# Designing an antibody Fv against a RusA-like resolvase

The target is a RusA-like resolvase from Actinoplanes, or possibly one domain of it: MTAATGTRTWVLRFPAPAEWLSANKRYKRRPDVAIRAWRQATALHARSAQLPRDLQQISVYATLHFTNDRRRDAHNYMAVVKCCVDGLVDYGLIPDDRREHLLWTAITEGDKVPAGPLKALGEIELRIVAEAS

The starting Fv, numbered sequentially along each chain: VH: EVQLQQSGVELVRAGSSVKMSCKASGYTFTSYAMNWVKQRPGQGLEWIGYNRPGIDSITYNEKFKGKTTLTVDKSSNTAYMQLRSLTSEDSAVYFCARTLESSSLGLLLYWGQGTTLTVSS VL: DIQMTQIPSSLSASLGDRVSISCRASQDIGLLLNWYQQKPDGTIKLLIYFASQLVSGVPSRFSGSGSGTDYSLTISNLEQEDIATYFCQQLDSNPFTFGGGTKLEIK

Modelled complex:
């Protein structure tokens, strides 16, 4: 197989399915429920969007869209990105999240989104990039 | 607040065409798919198709390809559905519906009030 | 096309009852199933997406479950406002087919 000559990109954007997971927050109840919710939502959105399967190398760039202007360090929310990557693995996008398959993850804060009729906690955007080998 | 305002009741003759509208407000029109759904009296819901205005892309249920034409006017945030060669089988309520998110093409969160079409012989 | 079979087609129950509506797909749809409520005035709203995810603002007496080909919507502690027709819909493949609907009445 000749190496791919270009970069392929997919985007998933969906409402936060549970509370945001932050390194600075003390969780009062079942953080494992929120972890599972983020993981499952990502897998289902990947399937609904018909993302490819069995890619060998990707990078994931997450953008967090909160509903308010509170000051935040986006790096404190890497647990969310971890849950989403686990969901992509569950879907079968890549075999696992080891270094040979997941080259880079990054997280940024995007524009505020209004609290919607779902009374949403905000939205996440995952930009998934397949690297040329 | 997201709102989808559909055009009013249509009474038309068999063999003619009709074009109904769905005016969207309260969100970025080009960021979400607009779907159309048919409901005949005493029957369930049938998915017709969607238009993705942000990439000028249209997808149809094959059953409705040839019967329907889905268009949008991005300057007025309005989606349109035209039905041609009308028969009594086309008498129904037609809904427009916006998706939950940009990647959820048939997951219908916001619904218009419906347009009732009656086709007379 | 994926056929969606919804049972029962109509249902009569008392206030406070617990009822379940079944939706079966002709093939595995991987949890890509929604539930909609259509009120008697014709208005439609999304209750549940991806089999079990409750839309914000929908009362918690609504719940969804299932996997593979078999799914259900459960309404606990029925209230008068729950009089409606309920539809399932699969999102796994075009066309995004709906079930035939279940008309719920309070006796």
């Amino acid at each position: 197989m000749t190496a791919a000559t270009g970069t392929r990109t997919w985007v998933l954007r969906f409402p936060a399915p549970a509370e945001w997971l932050s390194a600075n927050k003390r969780y009062k109840r079942r953080p494992d429920v929120a972890i599972r919710a983020w993981r499952q939502a990502t897998a289902l959105h990947a399937r609904s969007a018909q993302l490819p399967r069995d890619l060998q190398q990707i990078s994931v760039y997450a953008t967090l869209h909160f509903t308010n202007d509170r000051r935040r360090d986006a790096h404190n929310y890497m647990a969310v990105v971890k849950c989403c990557v686990d969901g992509l693995v569950d879907y079968g996008l890549i075999p696992d999240d080891r270094r040979e398959h997941l080259l880079w993850t990054a997280i940024t804060e995007g524009d505020k989104v209004p609290a919607g009729p779902l009374k949403a906690l905000g939205e996440i955007e995952l930009r998934i990039v397949a690297e040329a080998s | 607040e997201v709102q989808l305002q559909q055009s009013g009741v249509e009474l038309v003759r068999a063999g003619s065409s009709v074009k109904m509208s769905c005016k969207a407000s309260g969100y970025t029109f080009t960021s979400y798919a607009m779907n159309w759904v048919k409901q005949r009296p005493g029957q369930g819901l049938e998915w017709i198709g969607y238009n993705r205005p942000g990439i000028d892309s249209i997808t149809y249920n094959e059953k409705f390809k040839g019967k329907t034409t889905l268009t949008v006017d991005k300057s007025s945030n309005t989606a349109y559905m035209q039905l041609r060669s009308l028969t009594s089988e086309d008498s129904a309520v037609y809904f427009c519906a916006r998706t939950l998110e940009s990647s959820s093409l048939g997951l219908l969160l916001y619904w218009g009030q419906g347009t009732t079409l009656t086709v007379s012989s | 096309d994926i056929q969606m079979t919804q049972i029962p087609s109509s249902l009569s129950a008392s206030l406070g009852d617990r009822v379940s509506i079944s939706c079966r797909a002709s093939q595995d749809i991987g949890l890509l199933l929604n539930w909609y409520q259509q009120k008697p005035d014709g208005t439609i709203k999304l209750l549940i997406y991806f089999a079990s995810q409750l839309v914000s603002g929908v009362p918690s007496r609504f719940s969804g479950s299932g996997s593979g080909t078999d799914y259900s919507l459960t309404i606990s502690n029925l209230e008068q406002e729950d009089i409606a027709t309920y539809f399932c819909q699969q999102l796994d493949s075009n066309p995004f087919t709906f079930g035939g609907g279940t008309k719920l009445e309070i006796k």

All structures and binding changes described here are computational predictions, not experimental observations.

## CDR-L1 and the target helix

What happens with VL G30D, at a CDR-L1 glycine that only grazes target L44 and R47? Predicted affinity falls sharply, and the variant has no reliable pose. An acid near an arginine might seem attractive, and without dependable contacts the loss is unexplained. The starting design stays.

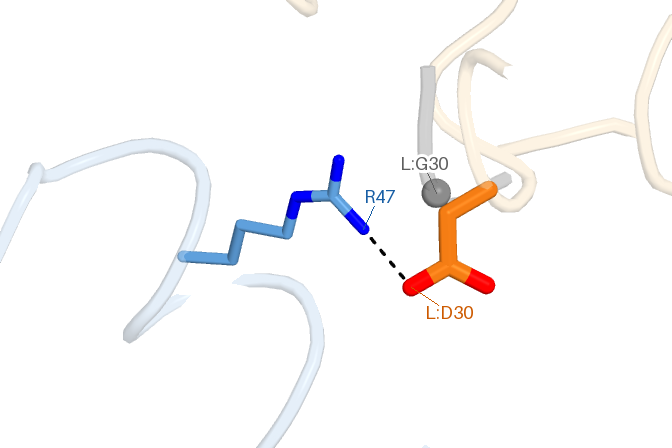
VL G30D near target R47, with the old side chain gray, the new one orange and target residues blue. Each close-up shows one of several predicted models, with close polar atoms joined by dashes; the text counts only contacts that most of the models share.

VL D28 brushes target R47, while VL L32 packs against target L44, R47 and S48. How does D28N/L32D fare? The predicted effect is strongly negative, and the model cannot place the Fv with confidence. Putting a charge where leucine made nonpolar contact is probably costly, though D28N may contribute.

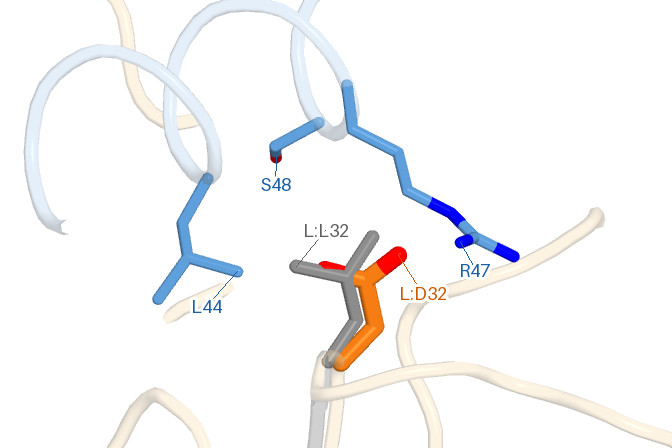
VL L32D, laid onto the earlier design's pose, with target L44, R47 and S48.

What about VL L32Y alone, at that same contact with target L44, R47 and S48? Predicted affinity decreases greatly, again without a trustworthy pose. The rigid ring may be too bulky to sit against the helix, so leucine stays.

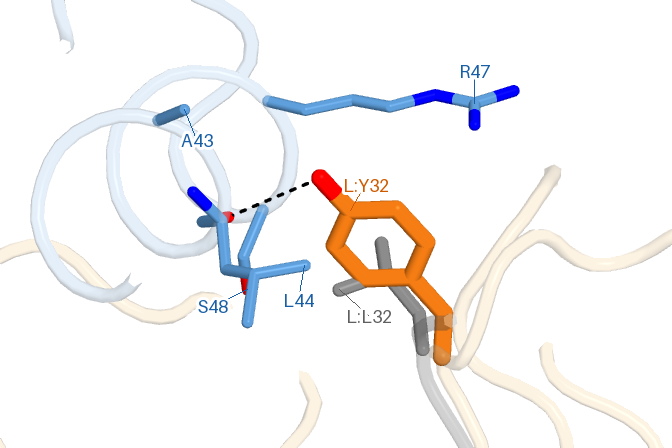
VL L32Y with target A43, L44, R47 and S48.

VL L32I/L91F changes that helix-packing leucine and a CDR-L3 leucine with no steady target contact. Which way does the prediction move? Predicted affinity rises, and this becomes the best design so far. VL I32 packs against target R47 and S48, VL F91 reaches S48, and VH S104 gains a hydrogen bond to target H45. The pair probably covers the helix more snugly, but the credit cannot be divided.

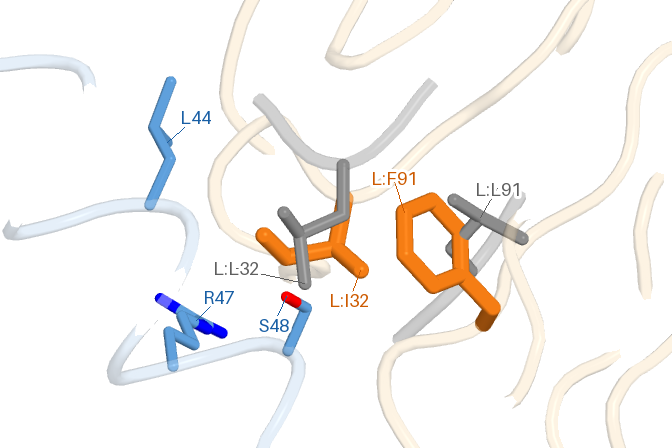
VL L32I/L91F with target L44, R47 and S48.

## CDR-H3 and the neighboring VL loops

VH E101, in CDR-H3, lies against target F14 and H45 and hydrogen-bonds to H45. What does E101A do? It is computed to be highly favorable and is carried forward. Alanine keeps the F14 contact, and VH Y110 now packs on target P117, although VL S56 loses its contacts with P117 and VL F50 leaves target S48. Confining a carboxylate beside F14 may have cost more in lost hydration than its hydrogen bond repaid.

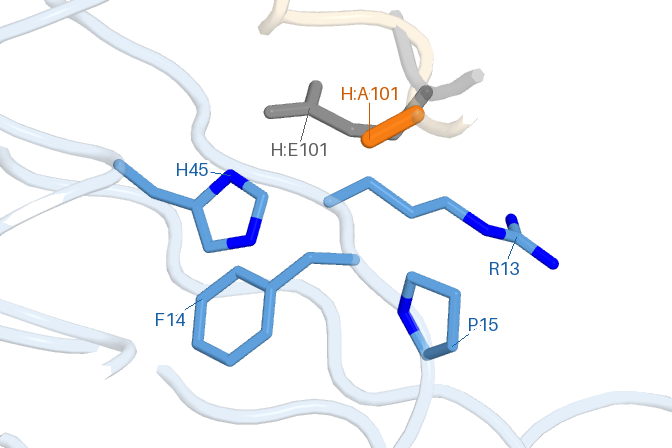
VH E101A with target R13, F14, P15 and H45.

In the best design so far, VL S56 in CDR-L2 rests on target L118, and VL D92 in CDR-L3 makes a salt bridge to target R47 and a backbone hydrogen bond to Q50. What follows from S56F/D92T? Predicted affinity falls steeply. VL F56 contacts target L118 and K119, but VH L100 loses L118. VL T92 keeps the backbone bond but cannot form the salt bridge. Either the missing charge pair or the disturbed packing could be responsible.

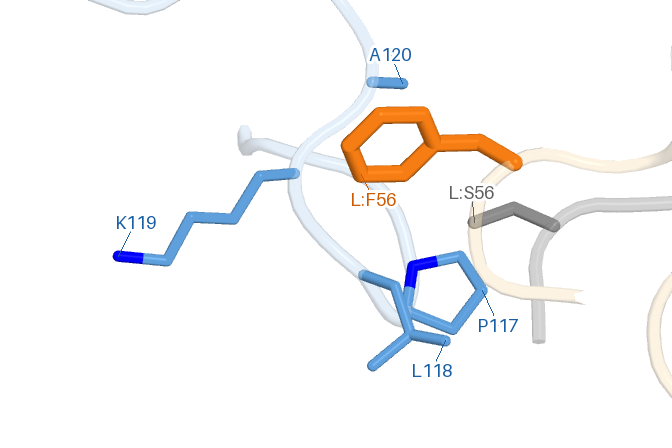
VL S56F with target P117, L118, K119 and A120.

How does VH S102D with VL V55R compare, given that the serine skims target R13 and the valine packs against target L118? The predicted effect is large and negative. VH D102 finds no steady partner, VL R55 only grazes target P117 and L118, and VL S56 loses L118. New contacts from VH S103 and VL Y49 do not make up the difference. A charge probably suits the nonpolar L118 patch poorly, though the aspartate may share the blame.

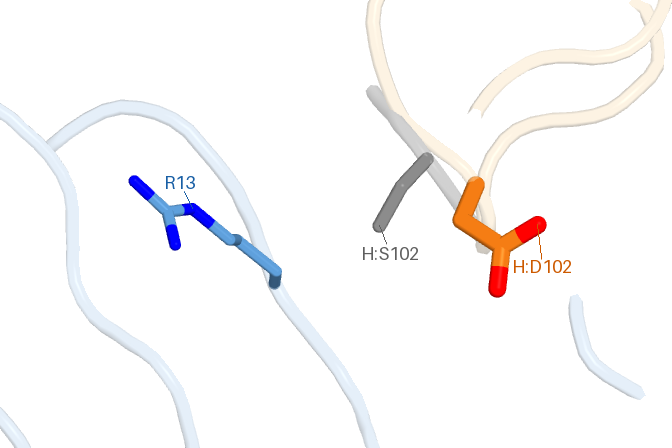
VH S102D with target R13.

VH A101 touches target F14, and VL G30 makes slight contact with target L44 and R47. What comes of VH A101E with VL G30Y? The combination is computed to be very unfavorable. Glutamate regains its hydrogen bond to target H45 and tyrosine packs on R47, but VH Y110 loses P117, VL I32 loses L44, and VL D92 loses its bond to Q50. Reversing E101A likely accounts for much of the loss.

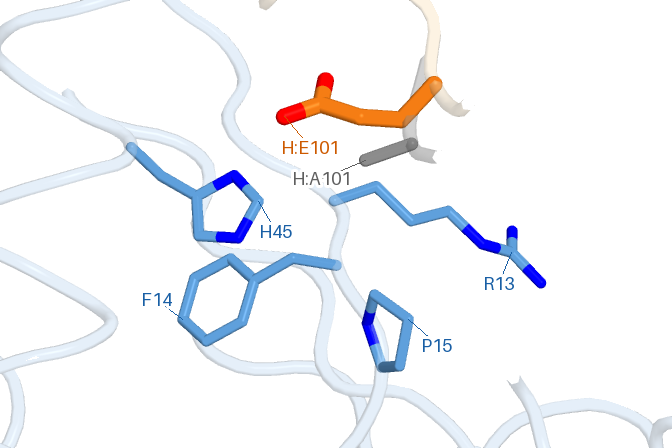
VH A101E with target R13, F14, P15 and H45.

What is the effect of VH A101G/Y110R, where the old residues pack on target F14 and P117 respectively? Predicted affinity is essentially unchanged, and the edits are not kept. Glycine loses F14 and just brushes target R13, while arginine still lies against P117. VH L109 also reaches P117, and VH S103 hydrogen-bonds to the R13 backbone. These gains may offset the missing methyl group.

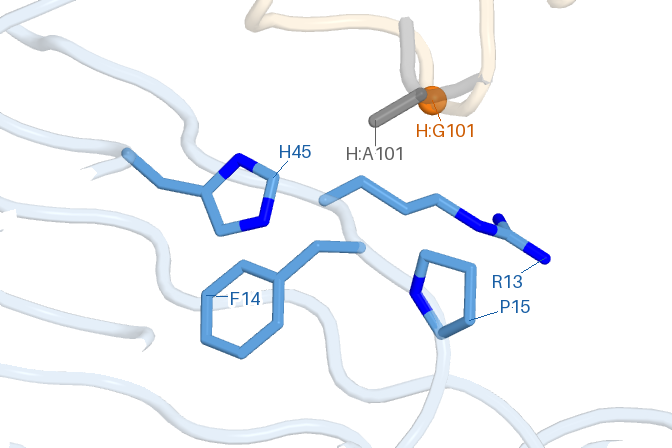
VH A101G with target R13, F14, P15 and H45.

VH S102 is barely in contact with target R13, as is VL G30 with target L44 and R47. Where does VH S102R with VL G30E lead? The predicted effect is about neutral, so the best design so far stands. VH R102 forms a salt bridge with target E123 and packs on R13, bringing two positive charges close. VH S103 bonds to the R13 backbone, VH S104 loses H45, and VL E30 packs on R47. Gains and costs may cancel. Contacts do not explain why glutamate is tolerated here when aspartate at VL 30 was not.

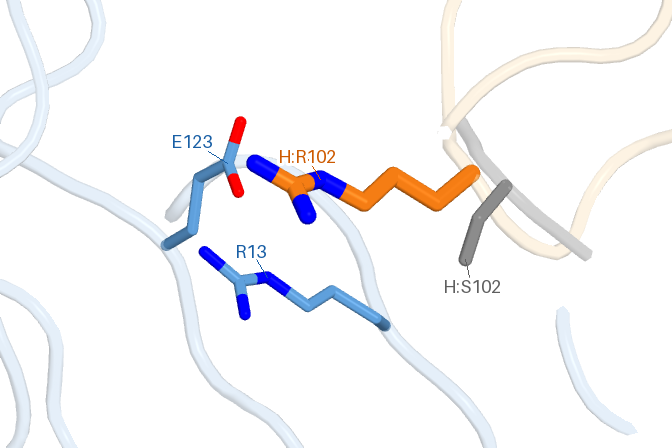
VH S102R with target R13 and E123.

## Around target H45 and L118

VL F50, in CDR-L2, lies across target L44 and H45. What does F50N change? Predicted affinity decreases substantially. Asparagine keeps L44 but loses H45. Since this edit stands alone, it points to the value of a broad nonpolar ring spanning both helix residues.

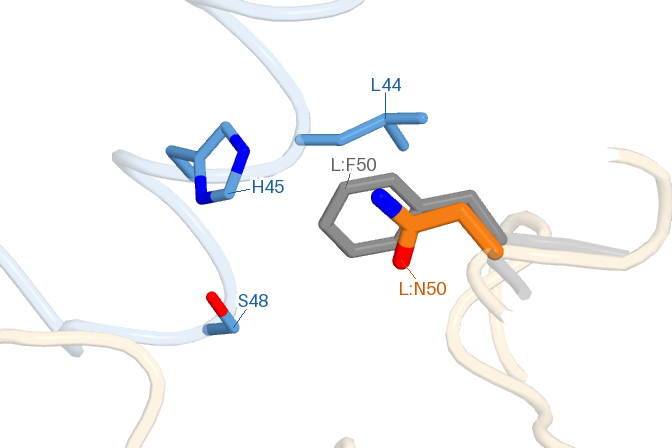
VL F50N with target L44, H45 and S48.

And VH S104G/L109R, which replaces a serine hydrogen-bonded to target H45 and a leucine packed against target L118? Predicted affinity falls a long way. Glycine merely skims target S48 and A49, and arginine hardly reaches L118. VH S102 gains a bond to the R13 backbone, but VH L100, S103 and Y110 lose their packing on target L118, L12 and P117 respectively. The charge may disrupt the nonpolar cluster, and glycine may loosen the loop.

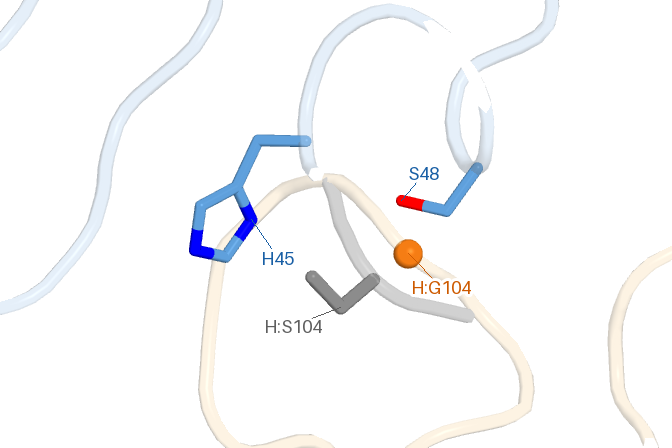
VH S104G with target H45 and S48.

## The helix face and the strand edge

VH Y32, in CDR-H1, grazes target E123, and VL I32 now packs against target L44, R47 and S48. How does VH Y32L with VL I32F perform? The predicted effect is severely negative, with no dependable pose. Together with VL L32Y, this suggests that rings fit poorly at VL 32, although the VH edit is not tested alone.

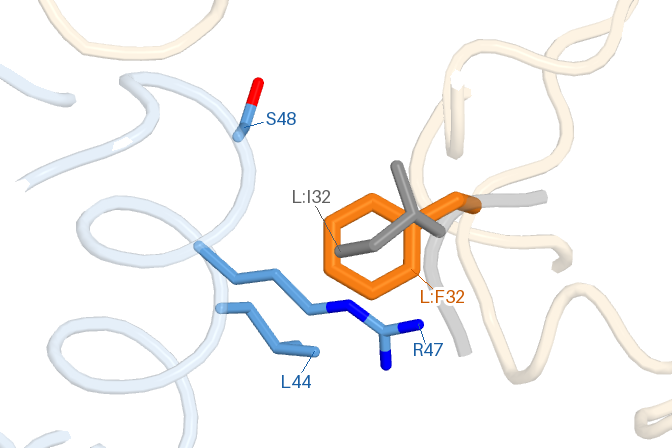
VL I32F with target L44, R47 and S48.

What about VL G30Y/I32V, changing the glycine that brushes target L44 and R47 and the isoleucine that covers L44, R47 and S48? Predicted affinity decreases. Both new residues pack only on R47, and VH S103 loses target L12. Valine is probably too short to span the patch, though tyrosine may also interfere.

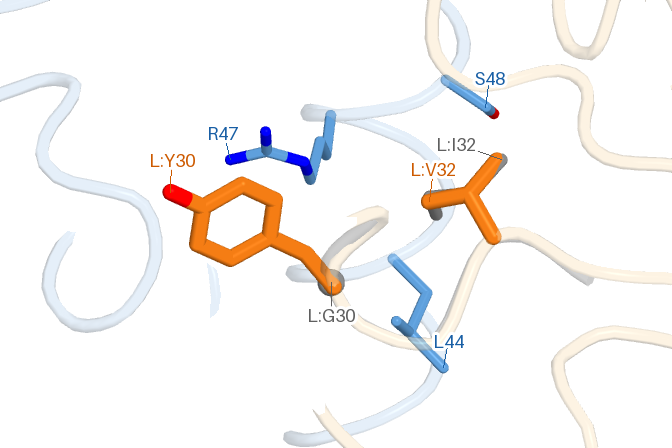
VL G30Y/I32V with target L44, R47 and S48.

VH S102 still only skims target R13, and VH Y110 rests on target P117. What results from VH S102R/Y110A? Predicted affinity increases, making this the best design so far. VH R102 again packs on R13 despite their like charges and forms a salt bridge with target E123. VH S103 hydrogen-bonds to the R13 backbone, while VH S104 loses H45. Alanine makes no steady contact, but VH L109 takes over at P117. The contacts with the target strands may pay off here, yet S102R gave no net gain alongside VL G30E, so neither edit earns the credit alone.

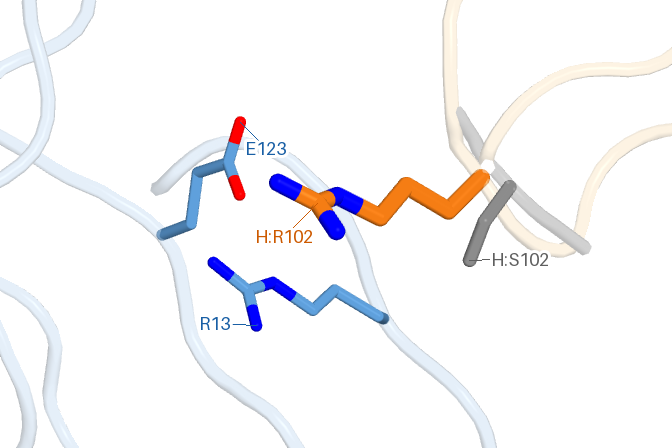
VH S102R with target R13 and E123.

VL Y49, a framework residue, lightly touches target L118, and VL F91 packs against target S48. How does Y49Q/F91M turn out? It is computed to be strongly unfavorable and is not kept. Glutamine has no steady target contact, and methionine barely reaches S48. The two rings may brace neighboring loops as well as touch the target, but their roles are not separated.

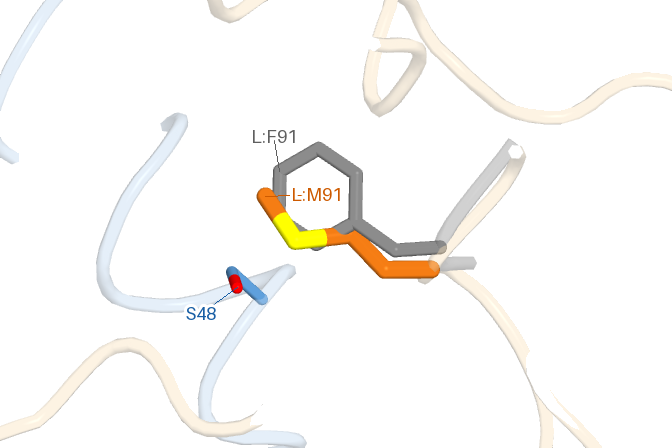
VL F91M with target S48.

## What this target wants from a binder

The best design overall carries VH E101A/S102R/Y110A and VL L32I/L91F. Its predicted affinity is far higher than that of the start, and its modelled interface is confident.

Its sequence is: VH: EVQLQQSGVELVRAGSSVKMSCKASGYTFTSYAMNWVKQRPGQGLEWIGYNRPGIDSITYNEKFKGKTTLTVDKSSNTAYMQLRSLTSEDSAVYFCARTLARSSLGLLLAWGQGTTLTVSS VL: DIQMTQIPSSLSASLGDRVSISCRASQDIGLILNWYQQKPDGTIKLLIYFASQLVSGVPSRFSGSGSGTDYSLTISNLEQEDIATYFCQQFDSNPFTFGGGTKLEIK

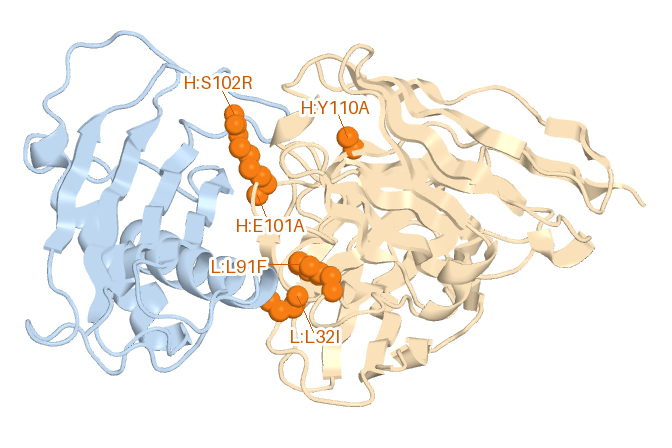
The whole final complex, with the target pale blue, the binder pale orange and side chains that differ from the start as orange spheres.

On the target helix, the predictions favor nonpolar cover for L44, H45 and S48, supplied by VL L31, I32, F50 and F91. VL 32 appears to need an aliphatic side chain the size of leucine or isoleucine, and VL 50 does much better with phenylalanine than asparagine. VL D92 supplies an acidic partner for target R47.

Along the target strands, the predictions favor a small, uncharged residue at VH 101 beside F14. In the best design, VH S103 bonds to the R13 backbone and VH R102 pairs with E123, with alanine at VH 110. VH L100 and L109 provide nonpolar packing across target P15, P117 and L118, joined at L118 by the small VL S56.

The predictions argue against glutamate at VH 101, against a ring or an acid at VL 32, and against aspartate at VL 30, where glycine remains the safest choice. Arginine at VL 55 or VH 109, beside target L118, also looks risky, although each is seen only together with another edit.